The target was the Obg domain of the GTPase Obg from Pseudomonas putida: MKFVDEVSIRVKAGDGGNGCMSFRREKFIENGGPNGGDGGDGGSVYMVADENLNTLVDYRYTRHHEAQRGSNGGSTDCTGKKGEDLFLRVPVGTTVIDASTQEVIGDLVTPGQKLMVAQGGWHGLGNTRFKSSTNRAPRQTTPGKPGDQRDLKMEMKVL

The starting design was a 63-residue minibinder: MITEEQFEKIYQEGLEKVKKSNPKIAEEIFIKHIVKVRREEGIKTLAEANKILQELLKRYKKQ

This is the structural model for those sequences.
Amino acid sequence: MKFVDEVSIRVKAGDGGNGCMSFRREKFIENGGPNGGDGGDGGSVYMVADENLNTLVDYRYTRHHEAQRGSNGGSTDCTGKKGEDLFLRVPVGTTVIDASTQEVIGDLVTPGQKLMVAQGGWHGLGNTRFKSSTNRAPRQTTPGKPGDQRDLKMEMKVL
Amino acid sequence: MITEEQFEKIYQEGLEKVKKSNPKIAEEIFIKHIVKVRREEGIKTLAEANKILQELLKRYKKQ
């Protein structure tokens, strides 16, 4: 049994950006081929072991942490920008537990160690991805996938 | 947990990406690689993904 700092937080990885539906404009052609780009992936959430931290106390006051959404795709094969990953600093010796399953996600035992706690959502596909010999100007795209959302329990080890 | 053969494949693919880019950001490359592998090859849990990542980095740093 540990009598060390224990905190609970909620993390949300970013959703993936949507694919774009767009078509080229070409001289003498009313409906050009597709040029919609893919969305960007959502940012993931990581814990980072910081040897200069001794406590989890700040997490008692800021309980919700969200990484950036991936940007939507654009025309002219413009791929959406990936959402920025979120890095949450915790003391070396911290254990991270999924509060809903009670599974230990991992231990941060080495300074600078990164532990993924929520994975960003996969990007959506632009209409360019759906071009074929029988569908030369597709009107289909896919949406970005949602990023992980988790309730975490963090415990700081002693000894 | 993945087999030793699966681990070796993941490591060699990640190492090739490092060689094509910049050894100074090898950790970032392996992190991005494991995220992609998890999405595509169905590594079921974050605990497994994190364990694999730590083993990949441990092997890379021992070279």

The site lay along the target strand that includes Q113 to V117, flanked by Y46 and I105 and by loops carrying D41, E103 and W122. The binder met it with its second and third helices, and binder L46 rested against target M116, V117 and R150. All structures and binding outcomes described here were computed, and none rests on a measured affinity. Each candidate was built on, and compared with, the best design so far, called the template.

The first candidate carried I31->A, shortening a helix 2 side chain that packed against target Y46 and K114. Predicted binding was weaker. The alanine still touched both residues and added a backbone hydrogen bond to Y46, while binder T45 lost contact with target E103. The new bond may not have made up for the reduced nonpolar surface.

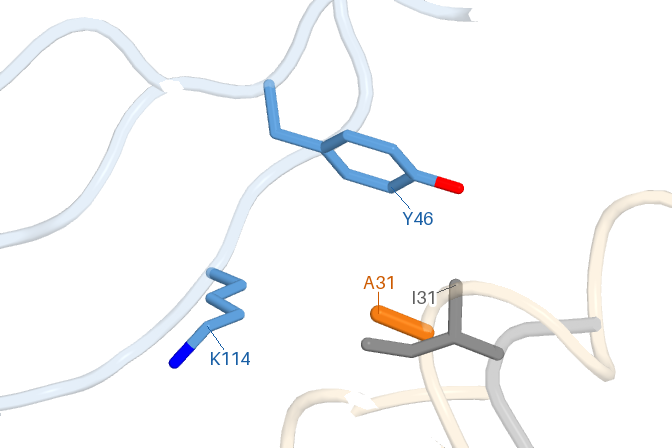
I31->A beside target Y46 and K114, with the old side chain in gray, the new one in orange and target residues in blue, as in all close-ups. These views use one predicted model apiece and draw its polar contacts as dashes; the description keeps to bonds found in a majority of the models.

E27->S/I31->A repeated that substitution and also replaced a glutamate that formed a salt bridge with target K114. The pair was predicted to stabilize the complex and became the template. S27 hydrogen-bonded to K114, A31 again bonded to target Y46, and binder E28 and K32 reached target F87 and D85, respectively, although contacts with target E103 and I105 loosened. Since the alanine alone had been unfavorable, the serine made the difference in this background, perhaps because two small side chains let helix 2 settle more closely.

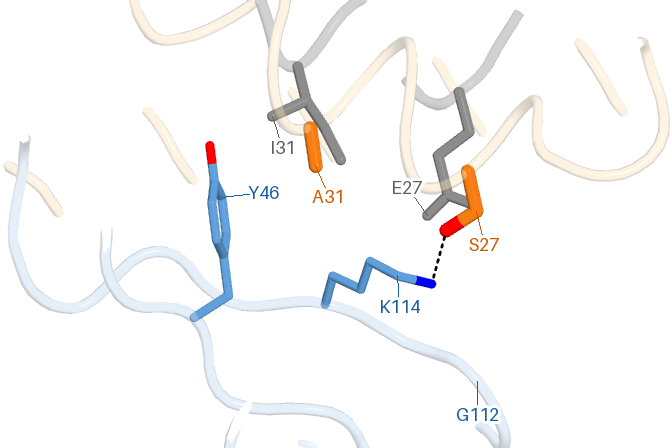
E27->S/I31->A with target Y46, G112 and K114.

T45->P altered the loop before helix 3, where the threonine only grazed target E103. This candidate was predicted to bind better, and the proline was kept. It made no lasting contact with the target, so the contacts did not explain the gain. Proline restricts the backbone and may have steadied the start of the helix.

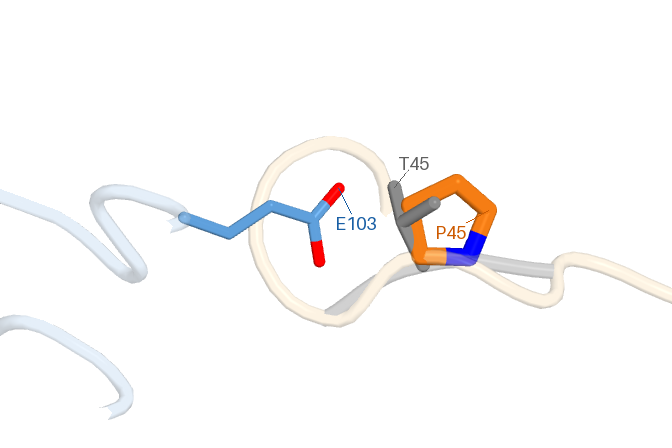
T45->P near target E103.

In R39->M/L46->M, the arginine had lain against target W122 and the leucine against target I105, M116, V117 and R150. Predicted binding was far weaker, and the binder could not be placed with confidence. The loss of charge at 39 or the exchange of a branched side chain for a flexible one at 46 could have been responsible.

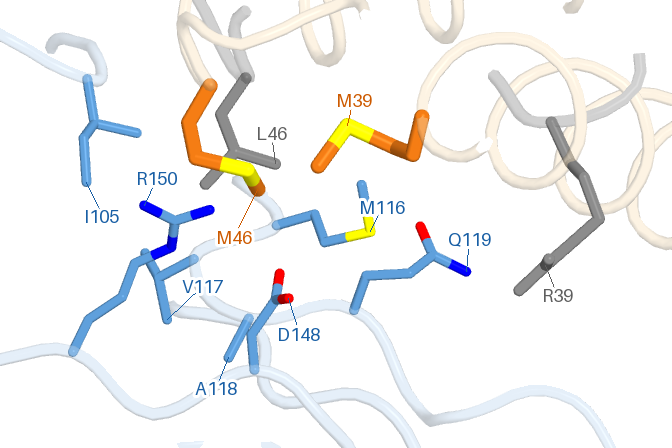
R39->M/L46->M with target I105, M116 to Q119, D148 and R150.

S27->E/H33->L/A47->S replaced the serine bonded to target K114, a histidine with no regular target contact, and an alanine at the edge of target V104 and I105. The combination was predicted to destabilize the complex greatly. E27 recovered its salt bridge, S47 hydrogen-bonded to target E103, and binder R38 and R39 gained polar contacts with target D148 and G121, while L33 touched nothing consistently. However, binder E28 and K32 let go of target F87 and D85. These contacts had arrived with S27, which cast suspicion on the glutamate without isolating it.

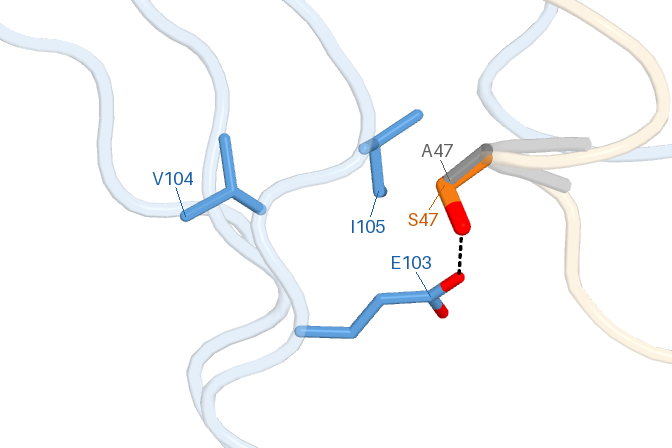
A47->S with target E103, V104 and I105.

A47->K put a long, charged side chain in place of the alanine that brushed target V104 and I105. The candidate was predicted to bind much worse, and no reliable arrangement of the complex emerged. Although the acidic target E103 was nearby, there was probably too little room for lysine.

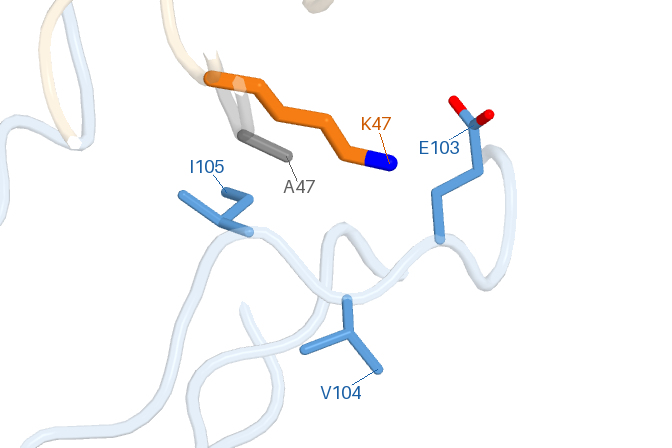
A47->K with target E103, V104 and I105.

S27->K/L46->K/A47->S changed the hydrogen-bond partner of target K114, the leucine lodged among target I105, M116, V117 and R150, and the alanine beside it. Predicted binding was again far weaker. The binder's position was uncertain, leaving no contacts to interpret. Plausibly, K27 was repelled by target K114, and K46 brought charge into a largely nonpolar patch next to target R150.

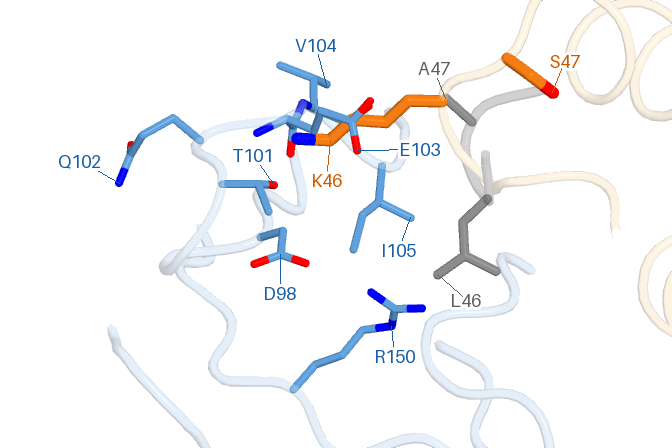
L46->K/A47->S laid onto the template's pose, with target D98, T101 to I105 and R150.

K32->W/L53->W replaced a lysine that paired with target D85 and lay against F87, along with a helix 3 leucine that barely reached target K114. The substitutions were predicted to destabilize the complex severely. W32 touched target K82 and hydrogen-bonded to D85, and W53 packed against target Y46, K114 and L115. The salt bridge was gone, however, as were the hydrogen bonds of binder S27 and A31 and the contact of binder E28 with target F87. The large rings may have displaced that part of helix 2.

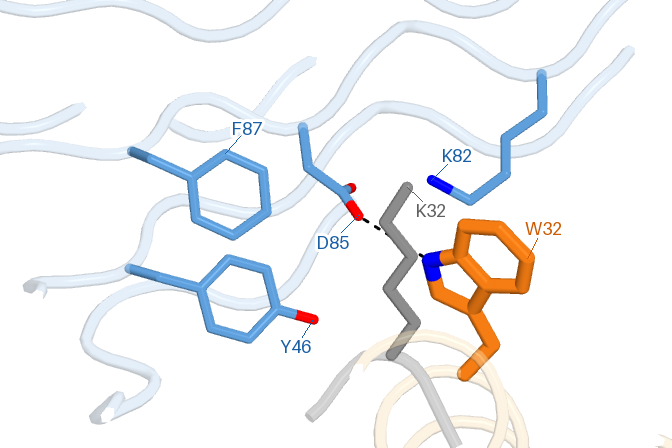
K32->W with target Y46, K82, D85 and F87.

I34->M/R39->W/L53->P involved light contacts with target M116 and K114, at positions 34 and 53, and the arginine on target W122. Much weaker binding was predicted, with no trustworthy placement of the binder. A proline within helix 3 would be expected to disrupt it, though the other substitutions may also have contributed.

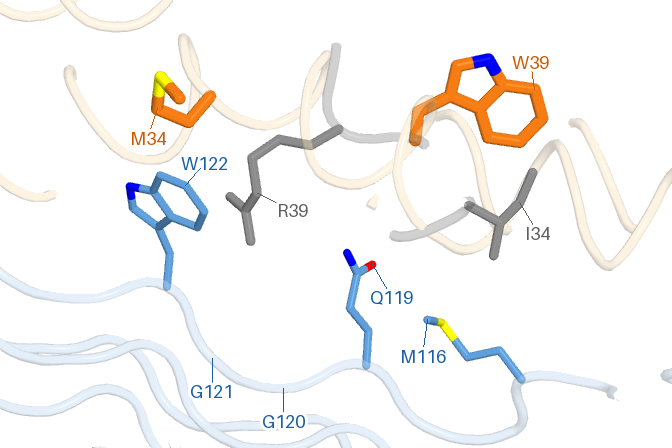
I34->M/R39->W with target M116 and Q119 to W122.

K32->Y/R39->K exchanged the lysine at target D85 and F87 for an aromatic residue, and the arginine on target W122 for another base. This candidate was predicted to bind far worse and had no well-defined docking position. Tyrosine could not form the salt bridge to D85, and lysine lacks the flat guanidinium group that suits a tryptophan ring. Either loss might have mattered.

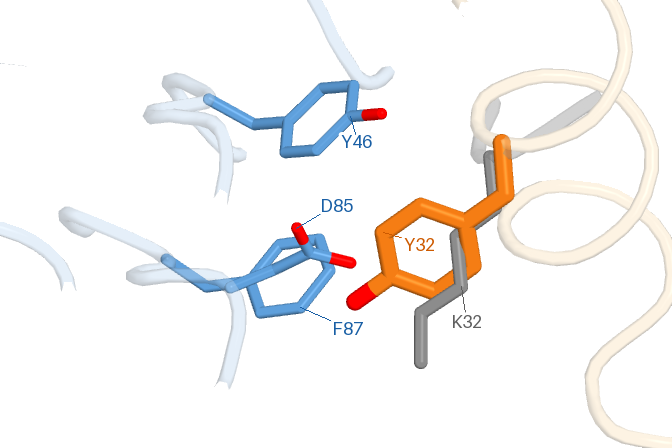
K32->Y laid onto the template's pose, with target Y46, D85 and F87.

R39->I/L53->V placed β-branched residues where arginine had met target W122 and leucine had skimmed target K114. Predicted binding was weaker by a wide margin. I39 still packed against W122 and binder A47 touched target E103, but V53 fell out of contact. Binder S27, E28 and A31 lost the same interactions as in the double tryptophan candidate, suggesting that this region was sensitive to changes at 53, the position altered in both.

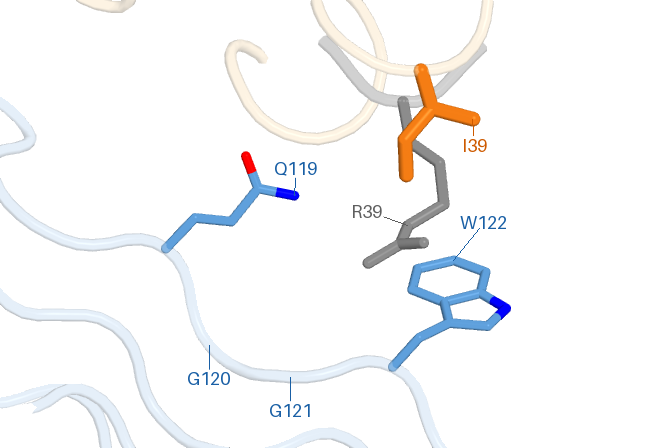
R39->I with target Q119 to W122.

In E28->K/A47->S/Q54->N, the glutamate had rested on target F87 and K114, and the alanine had grazed target V104 and I105. The glutamine had touched target Q113 and bonded to the backbone of K114. Predicted binding was stronger, and all three substitutions entered the template. K28 retained the F87 contact, while N54 only brushed Q113 and K114. S47 packed against target E103 and I105 and hydrogen-bonded to E103 through both backbone and side chain. A small hydroxyl-bearing residue seemed well suited there, but it had also appeared in two unfavorable combinations and could not be credited alone.

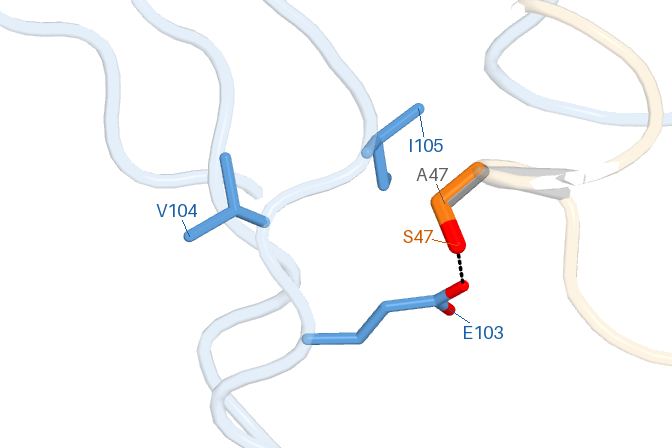
A47->S with target E103, V104 and I105.

S47->Q/N54->I lengthened the residue bonded to target E103 and made the one near target Q113 and K114 nonpolar. The pair was predicted to destabilize the complex strongly, and the binder found no dependable position. Together with the earlier lysine, the glutamine suggested limited space at 47, although the isoleucine could have shared the blame.

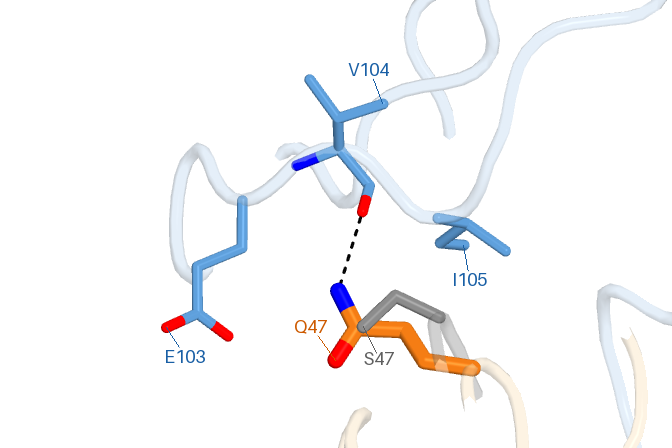
S47->Q with target E103, V104 and I105.

R38->N/R39->V removed adjacent arginines. R38 had hydrogen-bonded to target Q119, despite lying close to the like charge of target R150. In this template, R39 had formed a salt bridge with target D41, bonded to the backbone of G120 and packed against W122. The candidate was predicted to bind far worse, with no credible bound arrangement. Any relief of repulsion was probably outweighed by the loss of long, polar side chains able to reach these partners.

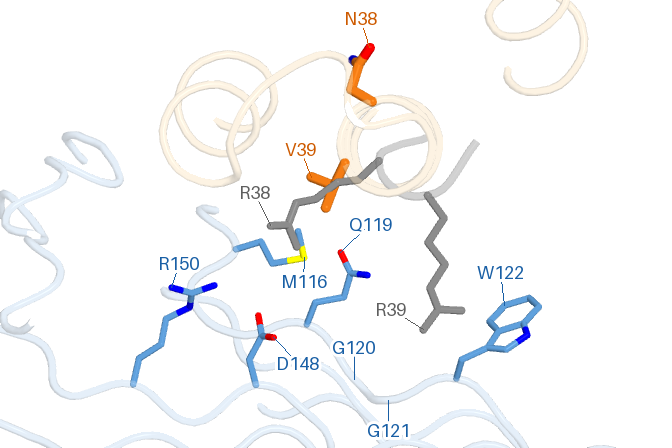
R38->N/R39->V laid onto the template's pose, with target M116, Q119 to W122, D148 and R150.

L46->F enlarged the leucine that sat among target I105, M116, V117 and R150 and bonded through its backbone to target E103. This single substitution made predicted binding far weaker and left the binder's placement unresolved. Nonpolar character alone was apparently insufficient, and the rigid ring probably did not fit the space that leucine filled.

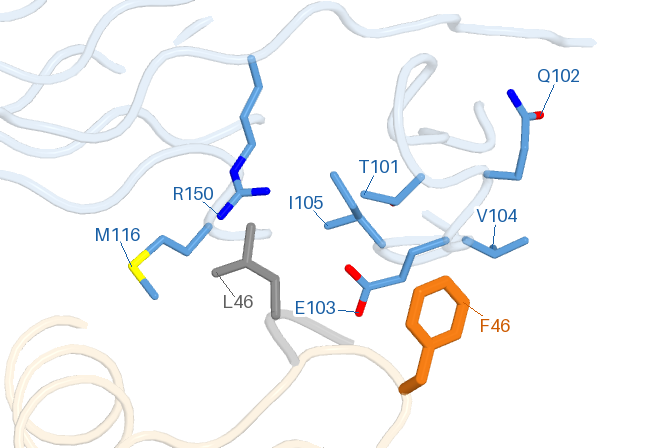
L46->F laid onto the template's pose, with target T101 to I105, M116 and R150.

K28->D/F30->I replaced the lysine against target F87 and a phenylalanine that made no persistent target contact. Weaker binding was predicted. D28 formed a salt bridge with target K114 in place of the F87 contact, binder K32 packed against target D85 and F87, and I30 stayed clear of the target. Aspartate may have been too short to cover the ring, or the isoleucine may have disturbed the binder's own packing.

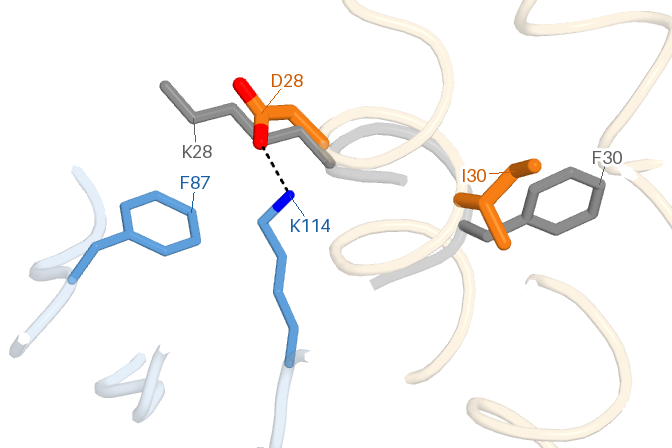
K28->D/F30->I with target F87 and K114.

The best design overall therefore carried E27->S/E28->K/I31->A/T45->P/A47->S/Q54->N. It had a confidently modelled interface and was predicted to bind far better than the starting design: MITEEQFEKIYQEGLEKVKKSNPKIASKIFAKHIVKVRREEGIKPLSEANKILNELLKRYKKQ

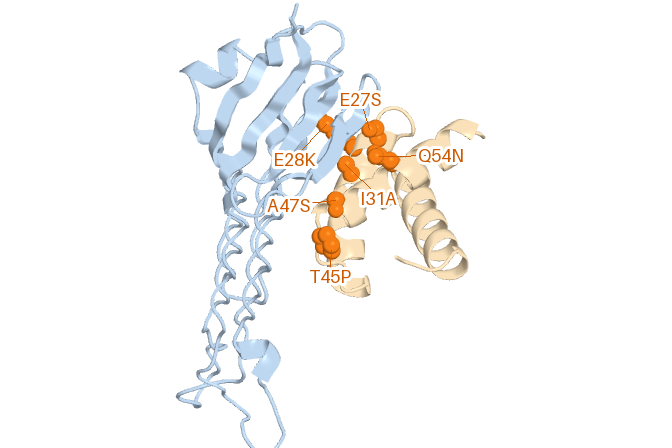
The whole final complex, with the target in pale blue, the binder in pale orange and side chains that differ from the start as orange spheres.

Along helix 2, the predictions favored small residues at binder positions 27 and 31 in combination, with serine bonding to target K114 and alanine lying against target Y46. They also favored a long side chain at 28 over target F87 and lysine at 32 opposite target D85. Binder I34 and V35 packed against target M116 and Q119, R38 bonded to Q119, and R39 engaged target D41, G120 and W122. Every candidate that replaced R39 had much weaker predicted binding, although each carried other changes too.

Around helix 3, the predictions favored proline at binder position 45, leucine at 46 in the patch formed by target I105, M116 and V117, and a small residue such as serine at 47 beside target E103. Binder N50, which was never varied, bonded to the backbone of target M116. They argued against an aromatic ring at 46 and long side chains at 47 and, less directly, against aromatics at 32 and replacement of L53. Nor did they reward a salt bridge to target K114 from position 27 or 28, which coincided with the absence of the packing those designs otherwise made from position 28 onto target F87.